Mutating a minibinder against the Vagococcus glycine cleavage system H protein

The target is the glycine cleavage system H protein from Vagococcus.

Target sequence: MTFPKELTYTADHEWIKFSDEGKTALIGITEFAQSQLGDIVYIGLPEVDETVSAEDSIADIESVKSVSDIFTPVSGTVSKINEELEESPELVNSDPYGAWLFEISDITEVQAETLSAAEYEKLVAEEE

Starting binder sequence: SLARELADRIFRENLAIARELLRIYNDEIKARIEAEGGGSEKERRERVRRERRAETSRILSEIHALYEAQ

Backbone model:
Amino acid sequence: MTFPKELTYTADHEWIKFSDEGKTALIGITEFAQSQLGDIVYIGLPEVDETVSAEDSIADIESVKSVSDIFTPVSGTVSKINEELEESPELVNSDPYGAWLFEISDITEVQAETLSAAEYEKLVAEEE
Amino acid sequence: SLARELADRIFRENLAIARELLRIYNDEIKARIEAEGGGSEKERRERVRRERRAETSRILSEIHALYEAQ
């Protein structure tokens, strides 16, 4: 199980990749999260230009086992969605750290509780 | 073994079909709700999401039955 050190994590198993300037962020789910979901059949993405608030449920992932809400860890504007996931949602299973879901720009807030890779790895080990 | 290979193929084909059906249903639901108008953009999006989830539940019930038969 990998935990890329350059990413920030949440207790809800999202990863965040901030831009160098911190003005934008890409959001996805971790290798652990996709392993718990199993085979993904649909990903409901937000709309571009939608204004969102930290901890809002703005996307969802539907697998053969269950439906999972995906929360944005940051407040801002949805500037991009990963359109490849509309046809190939299984990319989240095969390449979770490459298969980003959406990008938030004009970030005005980051949720209070975020985790480093080391902290997230510890959380995953305890949930085993 | 041939039986395991056939089961794996049927499973993968069901997933591929489910993914395509869900993409088609989402497009149809979005087009209908956009044509109807009404409400805020957020409210229309939530209606699309809710209706899509209903179709996904139906399809997943069929797939879960295949999983439980293993």

Every structure and binding outcome here is a computational prediction, and none comes from an assay.

1. The first trial is Asn26→Phe, in helix 1 of the binder, where the asparagine lies against the target's Tyr42 and hydrogen bonds to it. Set against the running best, at this point the starting design, the variant's predicted affinity comes out behind, so Asn26 stays. The variant has no reliable pose from which to read contacts, but phenylalanine cannot make that hydrogen bond, which may account for the loss.

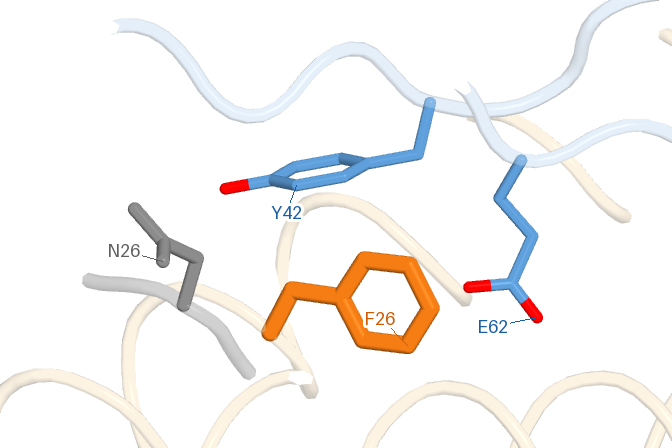
Asn26→Phe beside target Tyr42 and Glu62, with the old side chain in gray, the new one in orange and target residues in blue. Dashes in these pictures mark polar contacts in a single prediction; the text counts only contacts that most of the models share.

2. Arg45→Lys changes a helix 2 residue that touches target Glu47 and forms a salt bridge with target Glu50. The computed effect on binding is about nil, and the mutation is not kept. Lysine makes both of the same contacts, so one long, positive side chain apparently stands in for the other.

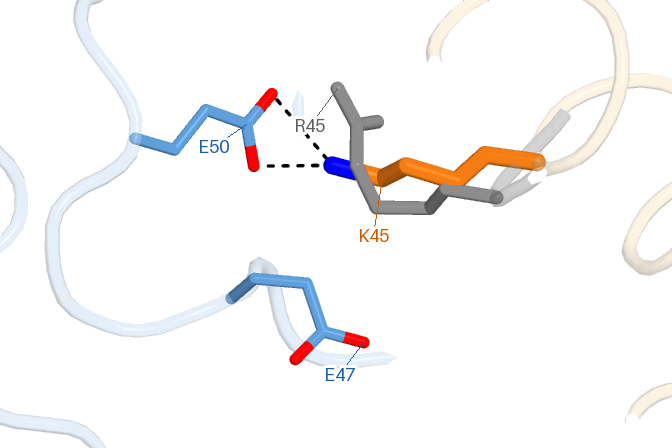
Arg45→Lys with target Glu47 and Glu50.

3. Arg45→Phe replaces the same arginine, next to target Glu47 and Glu50, with an aromatic ring. This likely makes a far looser binder than the running best, and Arg45 remains. The complex cannot be modelled with confidence. A rigid, bulky, nonpolar ring is plausibly a poor neighbor for two carboxylates.

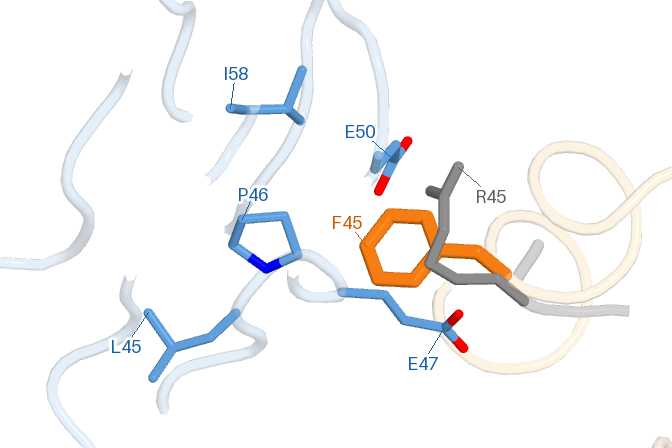
Arg45→Phe among target Leu45, Pro46, Glu47, Glu50 and Ile58.

4. Thr56→Arg lengthens a helix 2 residue that touches and hydrogen bonds to target Glu62. The variant is expected to bind more tightly than the running best, and it takes over that role. Arg56 rests against target Tyr42 and forms salt bridges with target Asp60 and Glu62, so its reach and charge probably suit this acidic stretch of strand. The pose also shifts, which may contribute. Binder Arg19 moves its hydrogen bond from the backbone of target Ile40 to that of Val41, and its packing from target Val41 to Tyr42. Binder Arg49 gains a hydrogen bond to the backbone of target Ile58, while binder Leu15 leaves target Asp39.

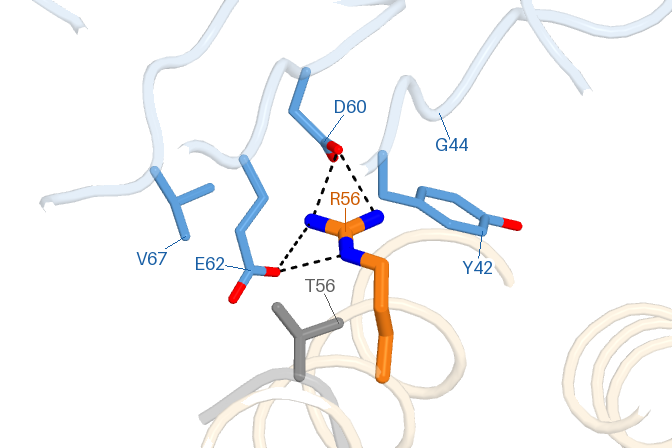
Thr56→Arg with target Tyr42, Gly44, Asp60, Glu62 and Val67.

5. Arg12→Gln removes a charge from helix 1, at a position with no consistent contact with the target. In the prediction, this variant seems to bind more strongly than the running best, so Gln12 is carried forward alongside Arg56. The glutamine has no lasting partner on the target either, and the contacts do not explain the gain.

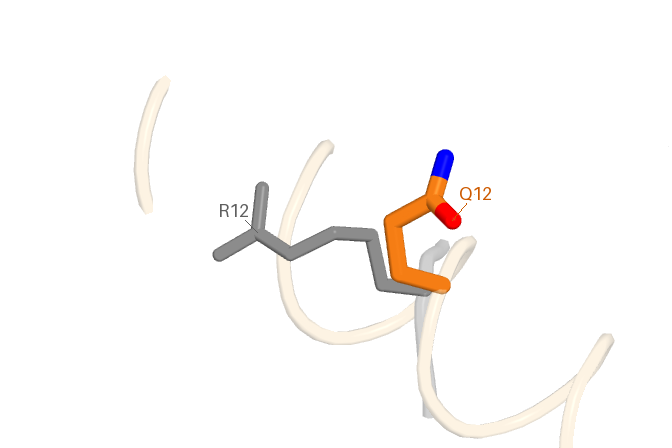
Arg12→Gln, with no target residue near enough to be drawn.

6. Arg19→Glu reverses the charge of a helix 1 residue that hydrogen bonds to the backbone of target Val41 and lies against target Tyr42 and Pro89. With the running best as the baseline, it sharply lowers predicted affinity and is dropped. No dependable pose emerges. Glutamate is shorter, its side chain cannot donate a hydrogen bond, and the target's nearby Glu86 and Glu87 may repel it.

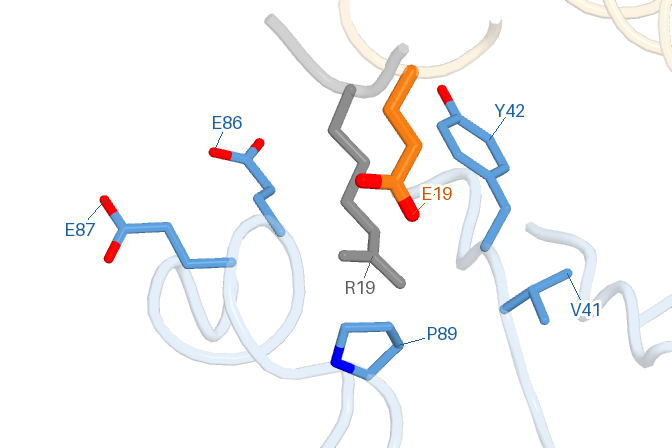
Arg19→Glu with target Val41, Tyr42, Glu86, Glu87 and Pro89.

7. Leu22→Phe enlarges a helix 1 side chain that sits against target Tyr42. Its modelled affinity comes out far behind that of the running best, so Leu22 stays. The phenylalanine still touches Tyr42, and binder Arg45 even gains a salt bridge with target Glu50, so the contacts offer no clear cause. Perhaps a flat ring fits this space less well than a branched aliphatic chain.

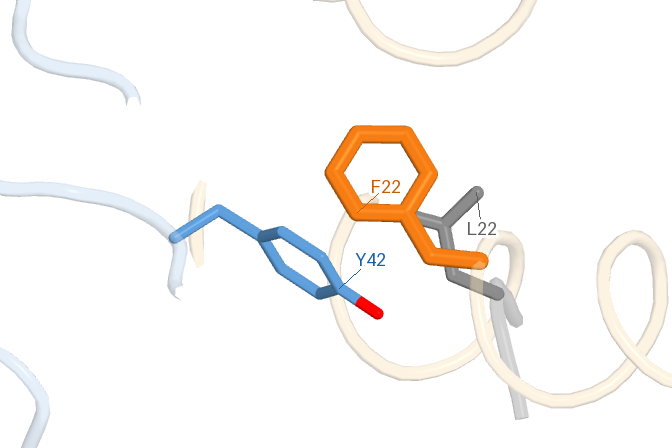
Leu22→Phe beside target Tyr42.

8. Asn26→Phe is tried again, now in a binder carrying Gln12 and Arg56, where the asparagine still hydrogen bonds to target Tyr42. The predicted effect on binding is strongly unfavorable, and the running best is unchanged. This time there is a pose to inspect, with Phe26 touching Tyr42 and the hydrogen bond gone. Together, the two trials suggest that ring contact is a poor substitute for a small polar partner here.

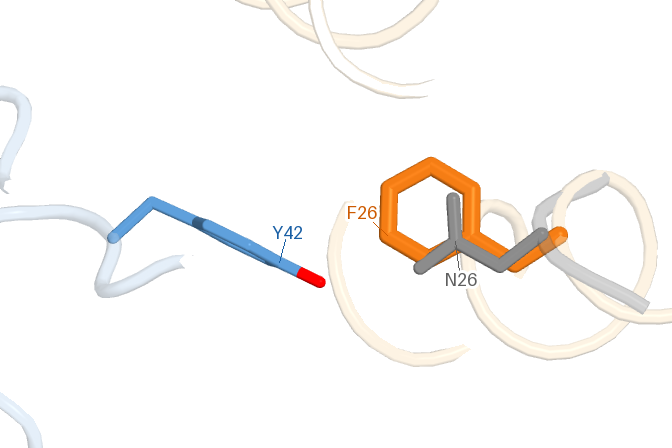
Asn26→Phe beside target Tyr42.

9. Arg45→Ile puts a branched, nonpolar residue where the arginine, in the running best, simply rests against target Glu50. The binder is predicted to be neither tighter nor looser, so Arg45 is retained. Isoleucine keeps the Glu50 contact, although binder Arg49 loses a hydrogen bond to the backbone of target Ser57. Positive charge therefore looks dispensable at position 45. The phenylalanine result may have more to do with shape, though it comes from an earlier design.

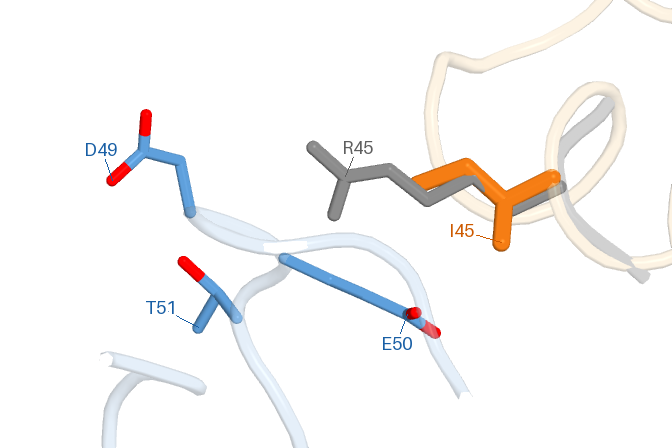
Arg45→Ile with target Asp49, Glu50 and Thr51.

10. His64→Ile changes a residue late in helix 2 that touches Val64, in a loop of the target. By the calculation, this variant should bind more tightly than the running best, and Ile64 joins Gln12 and Arg56. Isoleucine touches the same valine, and its hydrocarbon side chain is probably a better match than a polar imidazole. Other contacts appear too: binder Phe11 meets target Val64, binder Leu60 meets target Tyr42, and binder Arg45 forms a salt bridge with target Glu50.

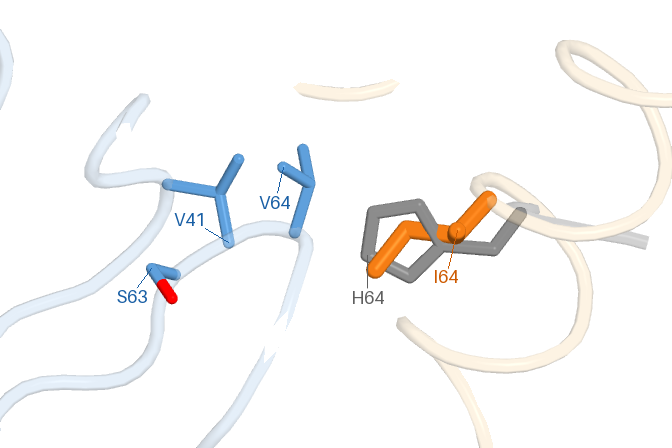
His64→Ile with target Val41, Ser63 and Val64.

11. Arg45→Lys returns in this new setting, where the arginine has packing and a salt bridge with target Glu50, plus a hydrogen bond to the backbone of target Thr51. As modelled, the variant seems to bind about as strongly as the running best, and it is not adopted. Lysine keeps only the packing against Glu50, which suggests that the arginine's polar contacts add little net benefit.

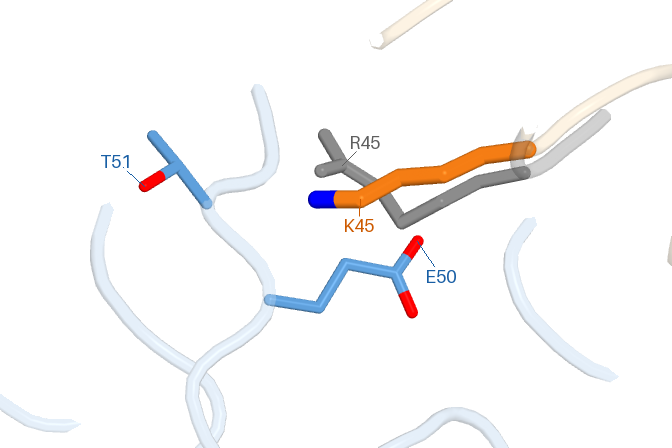
Arg45→Lys with target Glu50 and Thr51.

12. Phe11→Asp swaps the helix 1 ring that touches target Val64 for a short acidic side chain. Relative to the running best, it greatly lowers computed affinity, so Phe11 stays. Aspartate makes no stable contact with the target. The cost may come from removing nonpolar bulk, from bringing negative charge toward an acidic protein, or from weakening the helix, since aspartate is a poor helix former.

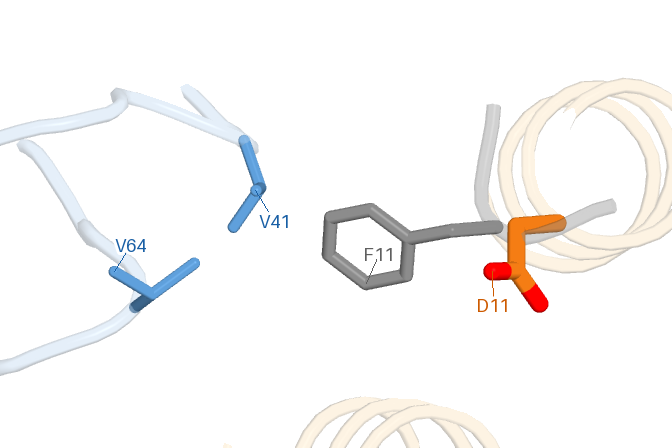
Phe11→Asp with target Val41 and Val64.

13. Arg52→His alters a helix 2 residue that forms a salt bridge with target Glu47. The variant's predicted affinity falls far behind the running best, and Arg52 is kept. Its placement on the target is too uncertain to assign contacts. Histidine is shorter and mostly uncharged at neutral pH, so it probably cannot maintain the bridge.

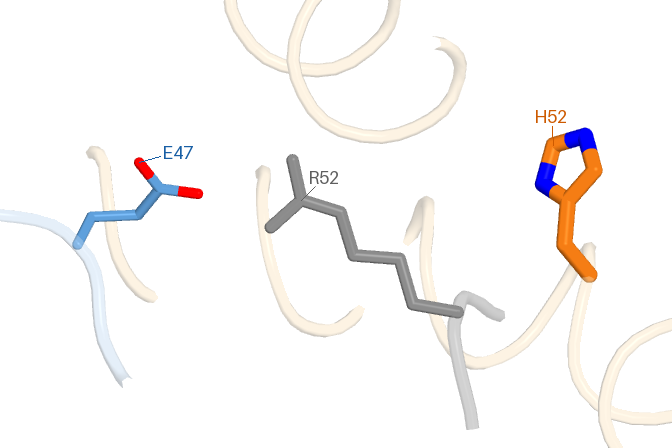
Arg52→His near target Glu47, with the variant laid onto the earlier design's pose.

14. Lys42→Arg exchanges one positive residue for another in helix 2, where the lysine forms a salt bridge with target Asp56. The modelled effect on binding is essentially neutral, so Lys42 stays. Arginine makes the same bridge, and either residue appears to serve. Binder Phe11 loses touch with target Val64 at no evident cost, hinting that the penalty in trial 12 involves more than that contact.

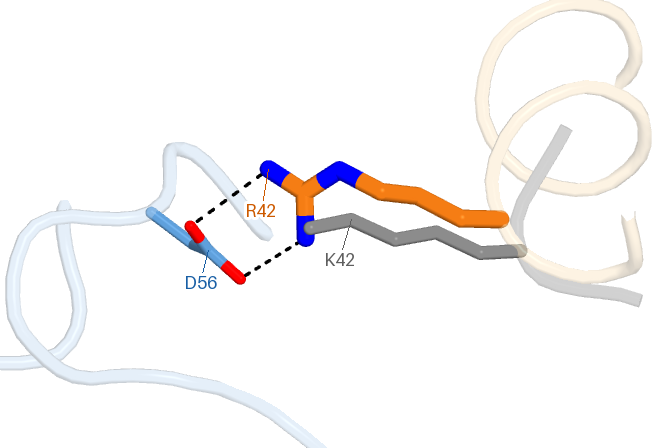
Lys42→Arg beside target Asp56.

15. Leu60→Trp places a large ring system in helix 2, where the leucine lies against target Tyr42 and Glu62. This is predicted to make a much looser binder than the running best, and it is set aside. There is no trustworthy pose to examine, but the indole may be too big for the space, holding the helix away from the target's strands.

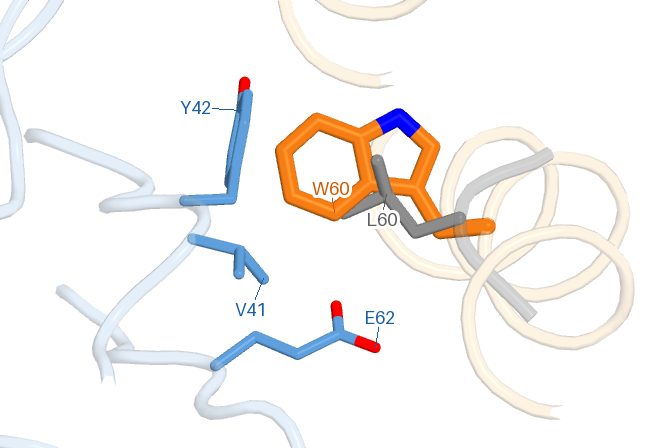
Leu60→Trp with target Val41, Tyr42 and Glu62.

16. Leu22→Arg puts a positive charge in place of the helix 1 leucine that touches target Tyr42. The variant is expected to bind far less tightly than the running best, so Leu22 remains. Arg22 leaves Tyr42 to lie against target Glu86 and hydrogen bond to its backbone. Binder Leu60 gains contact with target Val41, but binder Asn26 loses its hydrogen bond to Tyr42, and binder Arg45 loses its polar links to target Glu50 and Thr51. Taken with trial 7, this suggests that the position calls for leucine's shape as well as its nonpolar character.

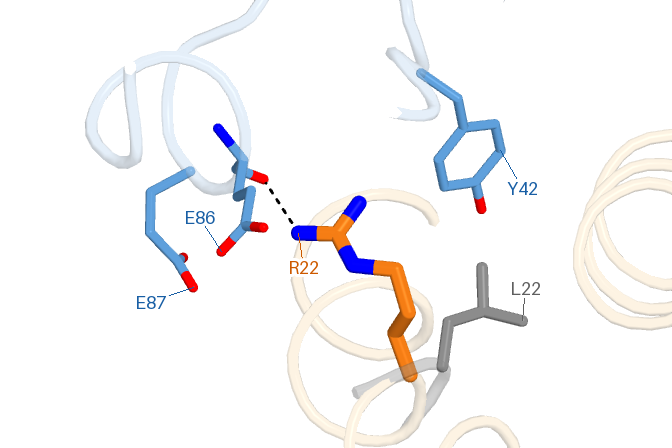
Leu22→Arg with target Tyr42, Glu86 and Glu87.

The best design overall is Arg12→Gln/Thr56→Arg/His64→Ile. It ranks far above the start in predicted binding, and its interface is modelled with confidence.

Final binder sequence: SLARELADRIFQENLAIARELLRIYNDEIKARIEAEGGGSEKERRERVRRERRAERSRILSEIIALYEAQ

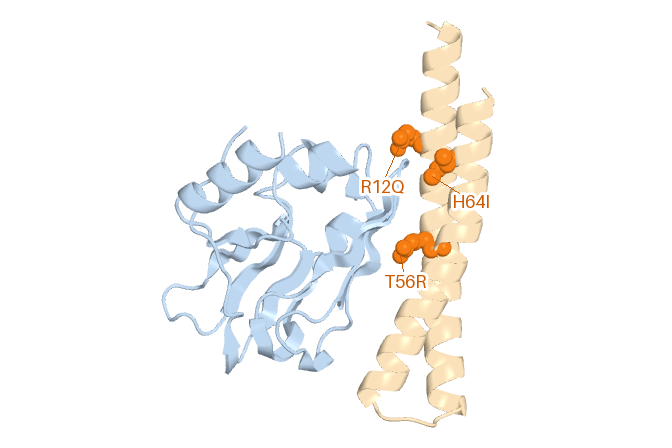
The final complex, with the target in pale blue, the binder in pale orange and the side chains of Arg12→Gln/Thr56→Arg/His64→Ile as orange spheres.

Against this target, the predictions favor long, positive side chains along helix 2, facing the acidic surface. The best evidence is for binder Arg56, which reaches target Asp60 and Glu62, and binder Arg52, which pairs with target Glu47. Binder Arg49 and Arg53 both bridge to target Asp69, and Lys30 in helix 1 to target Glu47, though no trial tests them. Binder position 42 accepts lysine or arginine, and position 45 accepts arginine, lysine or isoleucine.

Around target Tyr42, the predictions favor a binder with medium-sized aliphatic residues at Leu22 and Leu60, a small hydrogen bonding partner at Asn26, and Arg19 reaching the neighboring backbone. Near target Val64 they favor nonpolar side chains, supplied by binder Phe11 and Ile64. Glutamine is preferred to arginine at binder position 12, for reasons that remain unclear.

The binder changes they disfavor are aromatic rings at 22, 26, 45 and 60, acidic residues at 11 and 19, and histidine at 52. They also disfavor arginine at 22: even on a target this acidic, added positive charge seems to help only where it can reach a carboxylate without disturbing the fit around the target's Tyr42.